The target is 3-deoxy-D-manno-octulosonic acid kinase from Vibrio.

Target sequence: LSERIPNARDLVTILQEQSLSVEMYQKIGQEIAKMHQVGVNHTDLNIHNILIDDKDKVWIIDFDKCRFETSGDWKHQNLNRLLRSFNKERLKRQIIWQESDFEHFQDGYASQS

Starting antibody Fv, numbered sequentially along its heavy (H:) and light (L:) chains: VH: QVQLVQSGAEVKKPGSSVKVSCKASGGTDDNYILSWVRQAPGQGLEWMGWIIPVLRKANYAQKFQGRVIITADESSNTAYMELNSLKSEDTAVYYCAKHTFPPASSSGNRLPQLLDIWGQGTMVTVSS VL: DIVLTQTPLSLPVSLGDQASISCRSSQSVLDSNGINELHWYLQKPGQSPKLLIYKASSRASGVPDRFSGSGSGTDFTLKISRVEAEDLGVYFCSQNLRLYRITFGAGTKLELK

Predicted starting complex, target first:
């Protein structure tokens, strides 16, 4: 069964209502970097796997298809898939997103790496 | 080098709860995965769940879902396993064990993923 | 869950004997990178388990050459070429192919006749 995160909202719903701050994008990047640091490959990583709670904490969900990885280009593949999912939801659900916003995510990711 | 030191033995009555601690020391401030494994007297090893402290993500074996809570306090490098509604068959030694996944270097060197470090074990006895 | 079946459950030996322990997995433990996520632990009397063999055939640090692991997919074997007194104890196989489901075999007790 999937986990419930109390008082957390999915990122798609949030971005349909408002843009995110630079700091919030950086927090998302930091959380994904932490996941990568323990060798967890989230093979289906996308925008729907990211929640933000009422204390501005970032949560990654749906670990059912995750694996421990030793080698390969899986980190880059996770990030590219995530970027594509943001762009897809801009078209599909009209989220408030520009590709330049991803730079802030990258800054957060690098700061944690 | 890295050590896991667990809290002391406990004697509990049926229906109560136990909370066992596991403190990591002697290592770097690396991110890690910590498992809890128990062993009833004369029996084999039984995995209970794991936690990834930095992500606040715990996962439980189906047998223990709803009765076990695994948590961590990153500031003290201590993890906890709480088992509720204790029964006599919960009498066992409870171990914590660290799964270390060192980050891949930019040069591509990788250490073995399963350099397991086990705590000394905590005996929990449930008797009336 | 992936069930690991060990045989025999008890293996009486004399010092100097060769010993062989089997672990059969209900599903393949070969990951997408061609790595068998099957590991062996030794638990000596009164001690915590210790990693002996990882990824089917690699010896952990400090493990003597008399220990060897082999096998792939579903059938795995641990061999001890000449049993010494310090080798007595219970041997467990374990798999962690998926992040969320770690299982152990029931154990094989290596004991003196």
């Amino acid at each position: 069964l999937s986990e419930r995160i109390p008082n957390a909202r999915d990122l798609v719903t949030i971005l349909q209502e408002q843009s995110l701050s630079v700091e919030m994008y950086q927090k998302i990047g930091q959380e994904i970097a932490k996941m990568h640091q323990v060798g967890v490959n989230h093979t289906d990583l996308n925008i729907h796997n990211i929640l933000i709670d009422d204390k501005d904490k970032v949560w990654i969900i749906d670990f059912d298809k995750c694996r421990f990885e030793t080698s390969g280009d899986w980190k880059h593949q996770n990030l590219n898939r995530l970027l594509r999912s943001f762009n897809k939801e801009r078209l599909k659900r009209q989220i408030i997103w520009q590709e330049s916003d991803f730079e802030h995510f990258q800054d957060g990711y690098a700061s944690q790496s | 080098q890295v050590q896991l030191v667990q809290s002391g033995a406990e004697v509990k009555k049926p229906g109560s709860s136990v909370k066992v601690s596991c403190k990591a020391s002697g290592g770097t401030d690396d991110n890690y995965i910590l498992s809890w494994v128990r062993q009833a007297p004369g029996q084999g090893l039984e995995w209970m769940g794991w936690i990834i402290p930095v992500l606040r993500k715990a996962n439980y074996a189906q047998k223990f879902q709803g009765r076990v809570i695994i948590t961590a306090d990153e500031s003290s490098n201590t993890a906890y396993m709480e088992l509720n509604s204790l029964k006599s068959e919960d009498t066992a030694v409870y171990y914590c064990a660290k799964h270390t996944f060192p980050p891949a270097s930019s040069s591509g060197n990788r250490l073995p993923q399963l350099l397991d470090i086990w705590g000394q074990g905590t005996m929990v006895t449930v008797s009336s | 869950d992936i069930v690991l079946t060990q045989t025999p459950l008890s293996l009486p030996v004399s010092l100097g004997d060769q010993a062989s322990i089997s672990c059969r997995s209900s599903q393949s433990v070969l990951d997408s990178n061609g790595i068998n996520e099957l590991h062996w632990y030794l638990q000596k009397p009164g001690q915590s388990p210790k990693l002996l063999i990882y990824k089917a055939s690699s010896r952990a640090s400090g493990v003597p050459d008399r220990f060897s692991g082999s096998g792939s997919g579903t059938d795995f074997t641990l061999k001890i070429s000449r049993v010494e007194a310090e080798d007595l104890g219970v041997y467990f196989c374990s798999q962690n192919l998926r992040l969320y489901r770690i299982t152990f075999g029931a154990g094989t007790k290596l004991e003196l006749k």

Every structure and binding effect here comes from computation, not experiment.

## Round 1: H:109 and L:35

With H:N109->T and L:I35->V in place, the binder is predicted to bind worse. Neither original residue touches the target consistently, and only H:T109 comes to graze it, at T70 and S71. Elsewhere, H:I52 loses contact with target V38, which may explain the drop. The starting design remains the baseline.

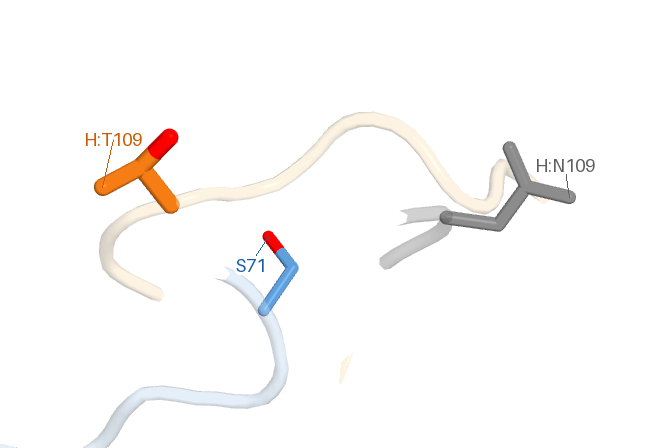
H:N109->T near target S71, with the old binder overlaid on the new pose, the old side chain gray, the new one orange and the target blue. Only one of the repeated predictions is pictured each time, with dashes for its possible hydrogen bonds; the description keeps to bonds found in a majority of the models.

## Round 2: H:57 and L:100

Carrying H:K57->T and L:Y100->N, the design is predicted to be a stronger binder than the baseline. In CDR-H2, H:57 trades its salt bridge with target E3 for a hydrogen bond to the I60 backbone, while staying against F63. In CDR-L3, H-bonding is added too: L:Y100 only rests against target D64, whereas L:N100 also bonds to its backbone.

H:W50 now reaches target F63, and H:N31 bonds to the K34 backbone. Shorter polar side chains plausibly allow a closer fit, though the credit can't be divided. Both substitutions carry forward.

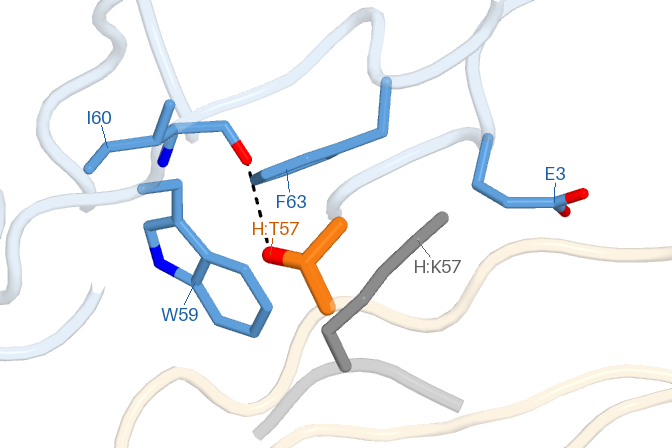
H:K57->T beside target E3, W59, I60 and F63.

## Round 3: H:29 and H:109

Following H:D29->F and H:N109->T, the target is expected to be bound less well. H:29 has no lasting contact in either form, and H:109 just brushes target T70 before and after. The cost may be indirect, since H:N31, near H:29 in CDR-H1, lets go of target K34, Q37 and V38. The baseline stands.

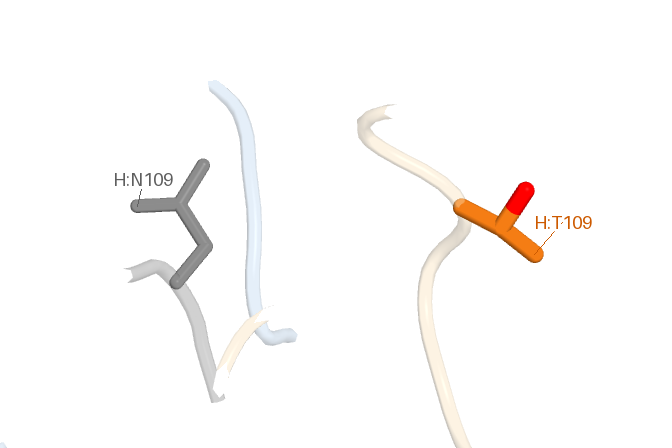
H:N109->T with the old binder overlaid on the new pose and no target residue close enough to draw.

## Round 4: H:33 and H:110

If we introduce H:I33->Q and H:R110->K, predicted binding becomes much looser. H:I33 lies against target V38 and F68, but glutamine keeps only F68, and its polar amide probably suits this greasy patch poorly. H:K110 fails to replace the arginine's hydrogen bond to the target Q37 backbone. H:N31 and H:T57 also lose their bonds to the target backbone. Neither substitution is kept.

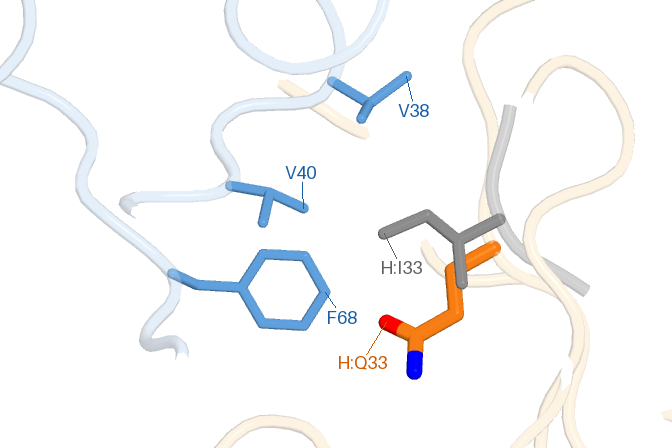
H:I33->Q beside target V38, V40 and F68.

## Round 5: H:32 and H:57

With H:Y32->K and H:T57->V, the modelled binder holds the target about as well as the baseline. H:32 only skims target V38 either way. Valine has threonine's shape without the hydroxyl, so H:57 keeps target F63 but loses the I60 hydrogen bond.

H:N31 loses its hydrogen bonds and H:F101 leaves target V38, while H:L55 gains F63. The even result suggests that the I60 bond is dispensable. The baseline is unchanged.

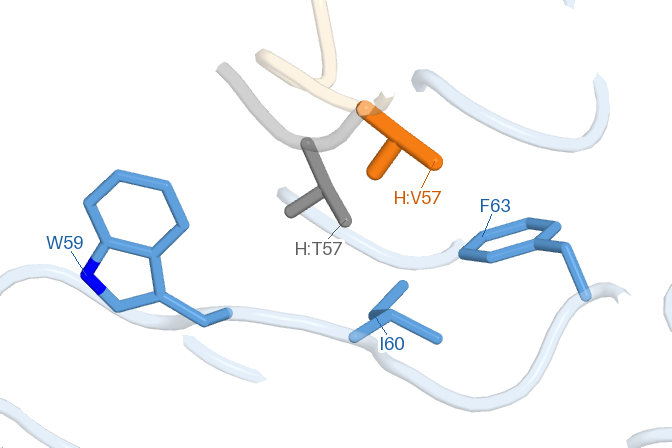
H:T57->V beside target W59, I60 and F63.

## Round 6: H:32 and H:57

Carrying H:Y32->M and H:T57->I, the design is a weaker binder in the prediction. H:M32 is as marginal at target V38 as the tyrosine. Like valine, H:I57 retains target F63 without bonding to I60, so that loss alone is an unlikely cause.

Its extra bulk may matter. So may L:D31 approaching the similarly charged target E69, or H:N31 losing its bond to K34. Both substitutions are dropped.

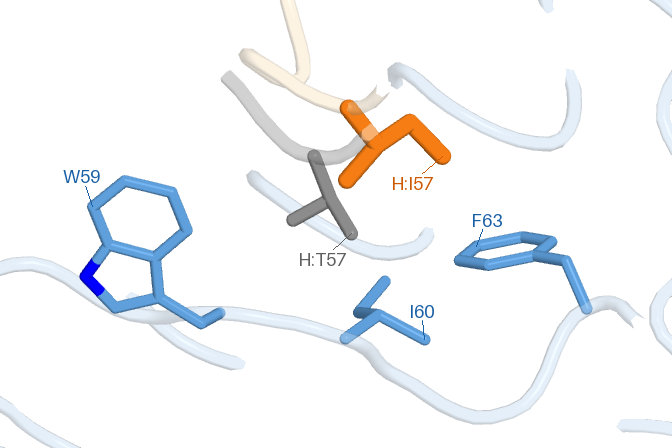
H:T57->I beside target W59, I60 and F63.

## Round 7: H:31 and L:99

Following H:N31->K and L:L99->I, the target is predicted to be bound better. L:I99 keeps the leucine's contacts with target V40, C66 and F68, adds R67, and forms a backbone-to-backbone hydrogen bond with C66. Beta-branched residues favor an extended backbone, which may help this loop pair with the target strand.

H:31 gives up its hydrogen bonds to target K34 and Q37 and its V38 contact, and simply leans on Q37. The H:T57 bond to I60 also goes. That makes L:I99 the likelier contributor, although it isn't tested alone. This pair joins the baseline.

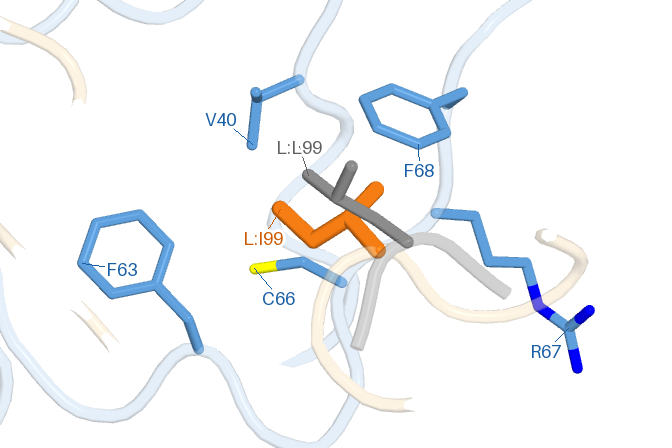
L:L99->I beside target V40, F63, C66, R67 and F68.

## Round 8: H:56 and L:100

If we introduce H:R56->L and L:N100->S, we expect looser binding. H:R56 sits near the positive target K57, but it forms a salt bridge with E31, hydrogen-bonds to the V58 backbone and lies along K57 and W59. Leucine retains only the K57 contact.

L:S100, perhaps too short, loses the hydrogen bond to target D64. New bonds from L:R101 to D64 and from the H:L55 backbone to target K57 apparently fail to compensate. The baseline stays.

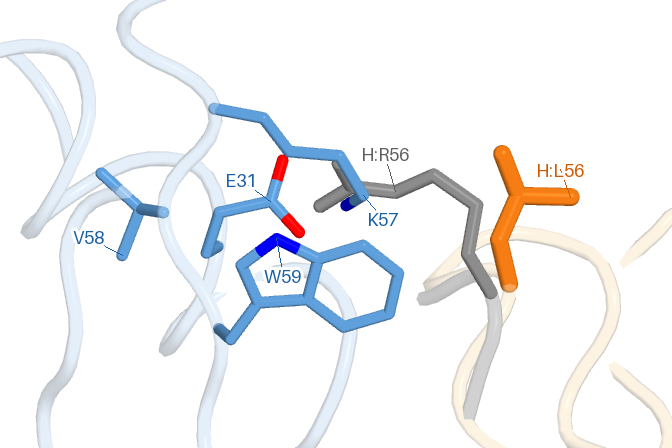
H:R56->L beside target E31, K57, V58 and W59.

## Round 9: H:56 and H:112

With H:R56->T and H:P112->L in place, predicted binding is far worse. Threonine has neither arginine's reach nor its charge, so the bonds to target E31 and V58 vanish, leaving faint contact with K57 and W59. H:112 touches target T70 in both forms, though removing proline could loosen CDR-H3. Neither change carries forward.

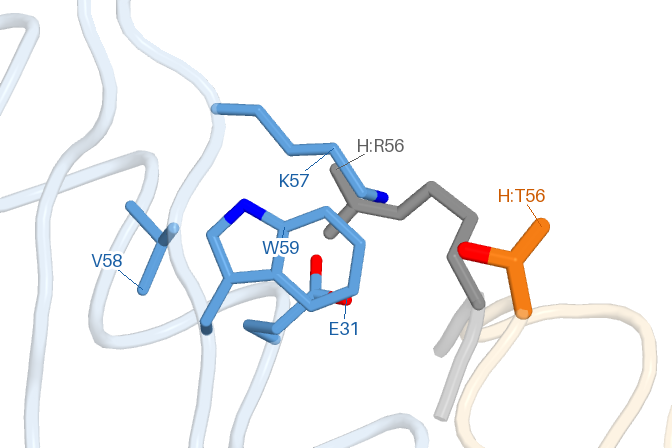
H:R56->T beside target E31, K57, V58 and W59.

## Round 10: L:55 and L:101

Carrying L:K55->F and L:R101->Y, the design is predicted to be a much weaker binder. L:55 makes no persistent contact either way, and L:101 loses only a glancing one with target D64. Yet the pose shifts: H:H99 and L:N96 leave target F68, and L:N33 loses its hydrogen bond to E69.

The two positive residues may support the loops or complement the target's nearby acids, but their direct contacts don't explain so large a fall. Both are retained.

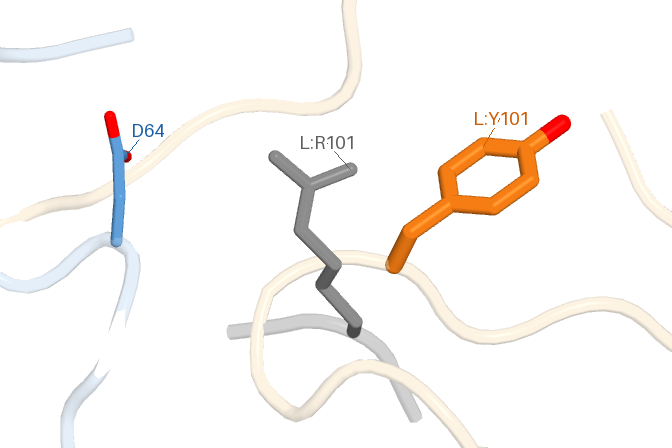
L:R101->Y near target D64.

## Round 11: H:56 and L:100

Following H:R56->G and L:N100->D, the target is expected to be bound far less well. Glycine removes the arginine's bonds to target E31 and V58, leaving a trace of contact with W59. L:D100 replaces the hydrogen bond to target D64 with a likely repulsion between acids.

Next door, L:I99 loses its backbone pairing with target C66, and the L:N33 bond to E69 goes too. The baseline stands.

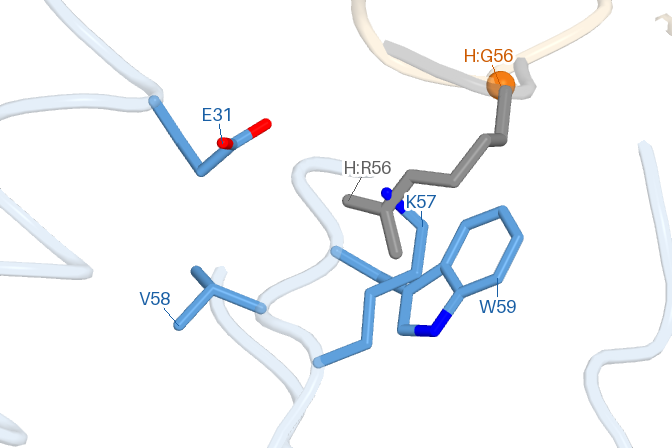
H:R56->G beside target E31, K57, V58 and W59.

## Round 12: H:54 and H:109

If we introduce H:V54->I and H:N109->T, the prediction is tighter binding. H:54 rests against target K34 before and after, and H:109 has no stable contact in either form, so the contacts don't explain the gain.

Isoleucine's extra carbon may cover the lysine's aliphatic stem better. H:N109->T also appears in the weaker designs of rounds 1 and 3, which hints at H:I54 without isolating it. Both enter the baseline.

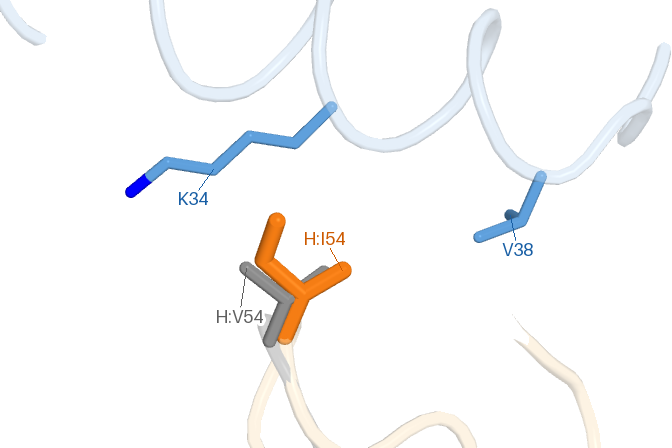
H:V54->I beside target K34 and V38.

## Round 13: H:110 and L:100

With H:R110->H and L:N100->E, the modelled binder binds far worse. H:110 stays at the fringe of target T70 and S71. L:E100 still touches target D64 but loses the hydrogen bond and, as in round 11, puts an acid beside an acid. That is the more visible problem, although both designs that replace H:R110 also fare much worse. Neither substitution is kept.

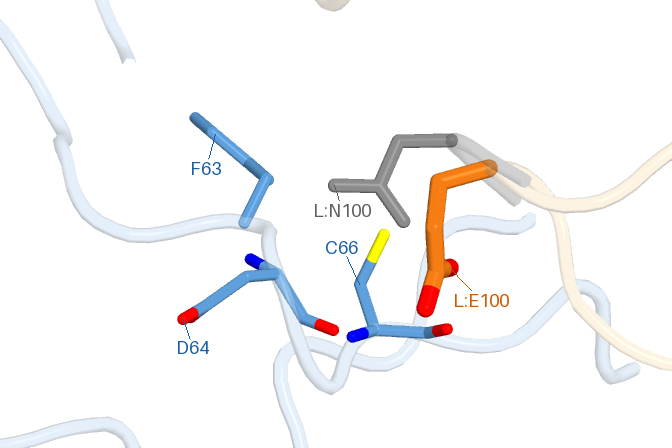
L:N100->E beside target F63, D64 and C66.

## Round 14: H:59 and H:113

Carrying H:N59->I and H:Q113->V, the design is predicted to bind more weakly. H:I59 turns a slight touch on target F63 into proper packing. However, H:V113 loses both the glutamine's hydrogen bond to the target V38 backbone and its F68 contact.

H:P112 and H:L114 move onto target F68, while L:I99 loses V40. The added hydrophobic contact seemingly can't make up for these losses, and the baseline stays.

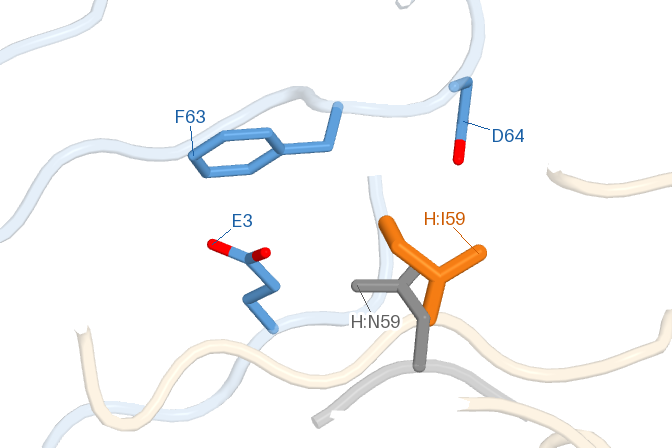
H:N59->I beside target E3, F63 and D64.

## What the predictions favor

The best design comes from round 12 and carries H:N31->K, H:V54->I, H:K57->T, H:N109->T, L:L99->I and L:Y100->N. It is predicted to bind far better than the start, with a confidently modelled interface.

Final sequence: VH: QVQLVQSGAEVKKPGSSVKVSCKASGGTDDKYILSWVRQAPGQGLEWMGWIIPILRTANYAQKFQGRVIITADESSNTAYMELNSLKSEDTAVYYCAKHTFPPASSSGTRLPQLLDIWGQGTMVTVSS VL: DIVLTQTPLSLPVSLGDQASISCRSSQSVLDSNGINELHWYLQKPGQSPKLLIYKASSRASGVPDRFSGSGSGTDFTLKISRVEAEDLGVYFCSQNLRINRITFGAGTKLELK

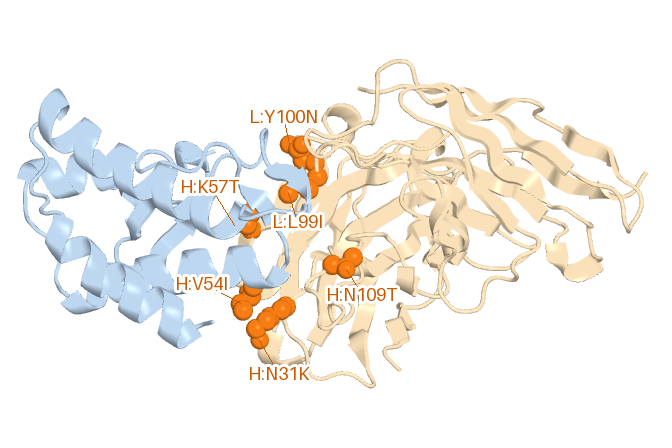
The final complex, with the target pale blue, the binder pale orange and side chains that differ from the start as orange spheres.

All substitutions come in pairs, so individual preferences are inferences. The predictions favor hydrophobic cover for target V38, V40, F63 and F68, supplied by H:I33, H:W50, H:I52, H:L55, H:F101 and L:I99, with H:H99 and L:N96 also against F68. They favor isoleucine at L:99, paired with the target C66 backbone, and at H:54, against K34. H:57 suits a compact threonine or valine beside target F63.

The favored polar anchors are arginine at H:56 for target E31 and the V58 backbone, glutamine at H:113 for the V38 backbone, and a neutral asparagine at L:100 for D64.

Avoid replacing H:R56, putting an acid at L:100 or making H:33 polar. Be cautious with H:R110, L:K55 and L:R101 too, since designs that replace them lose much predicted binding despite their slight or absent direct contacts.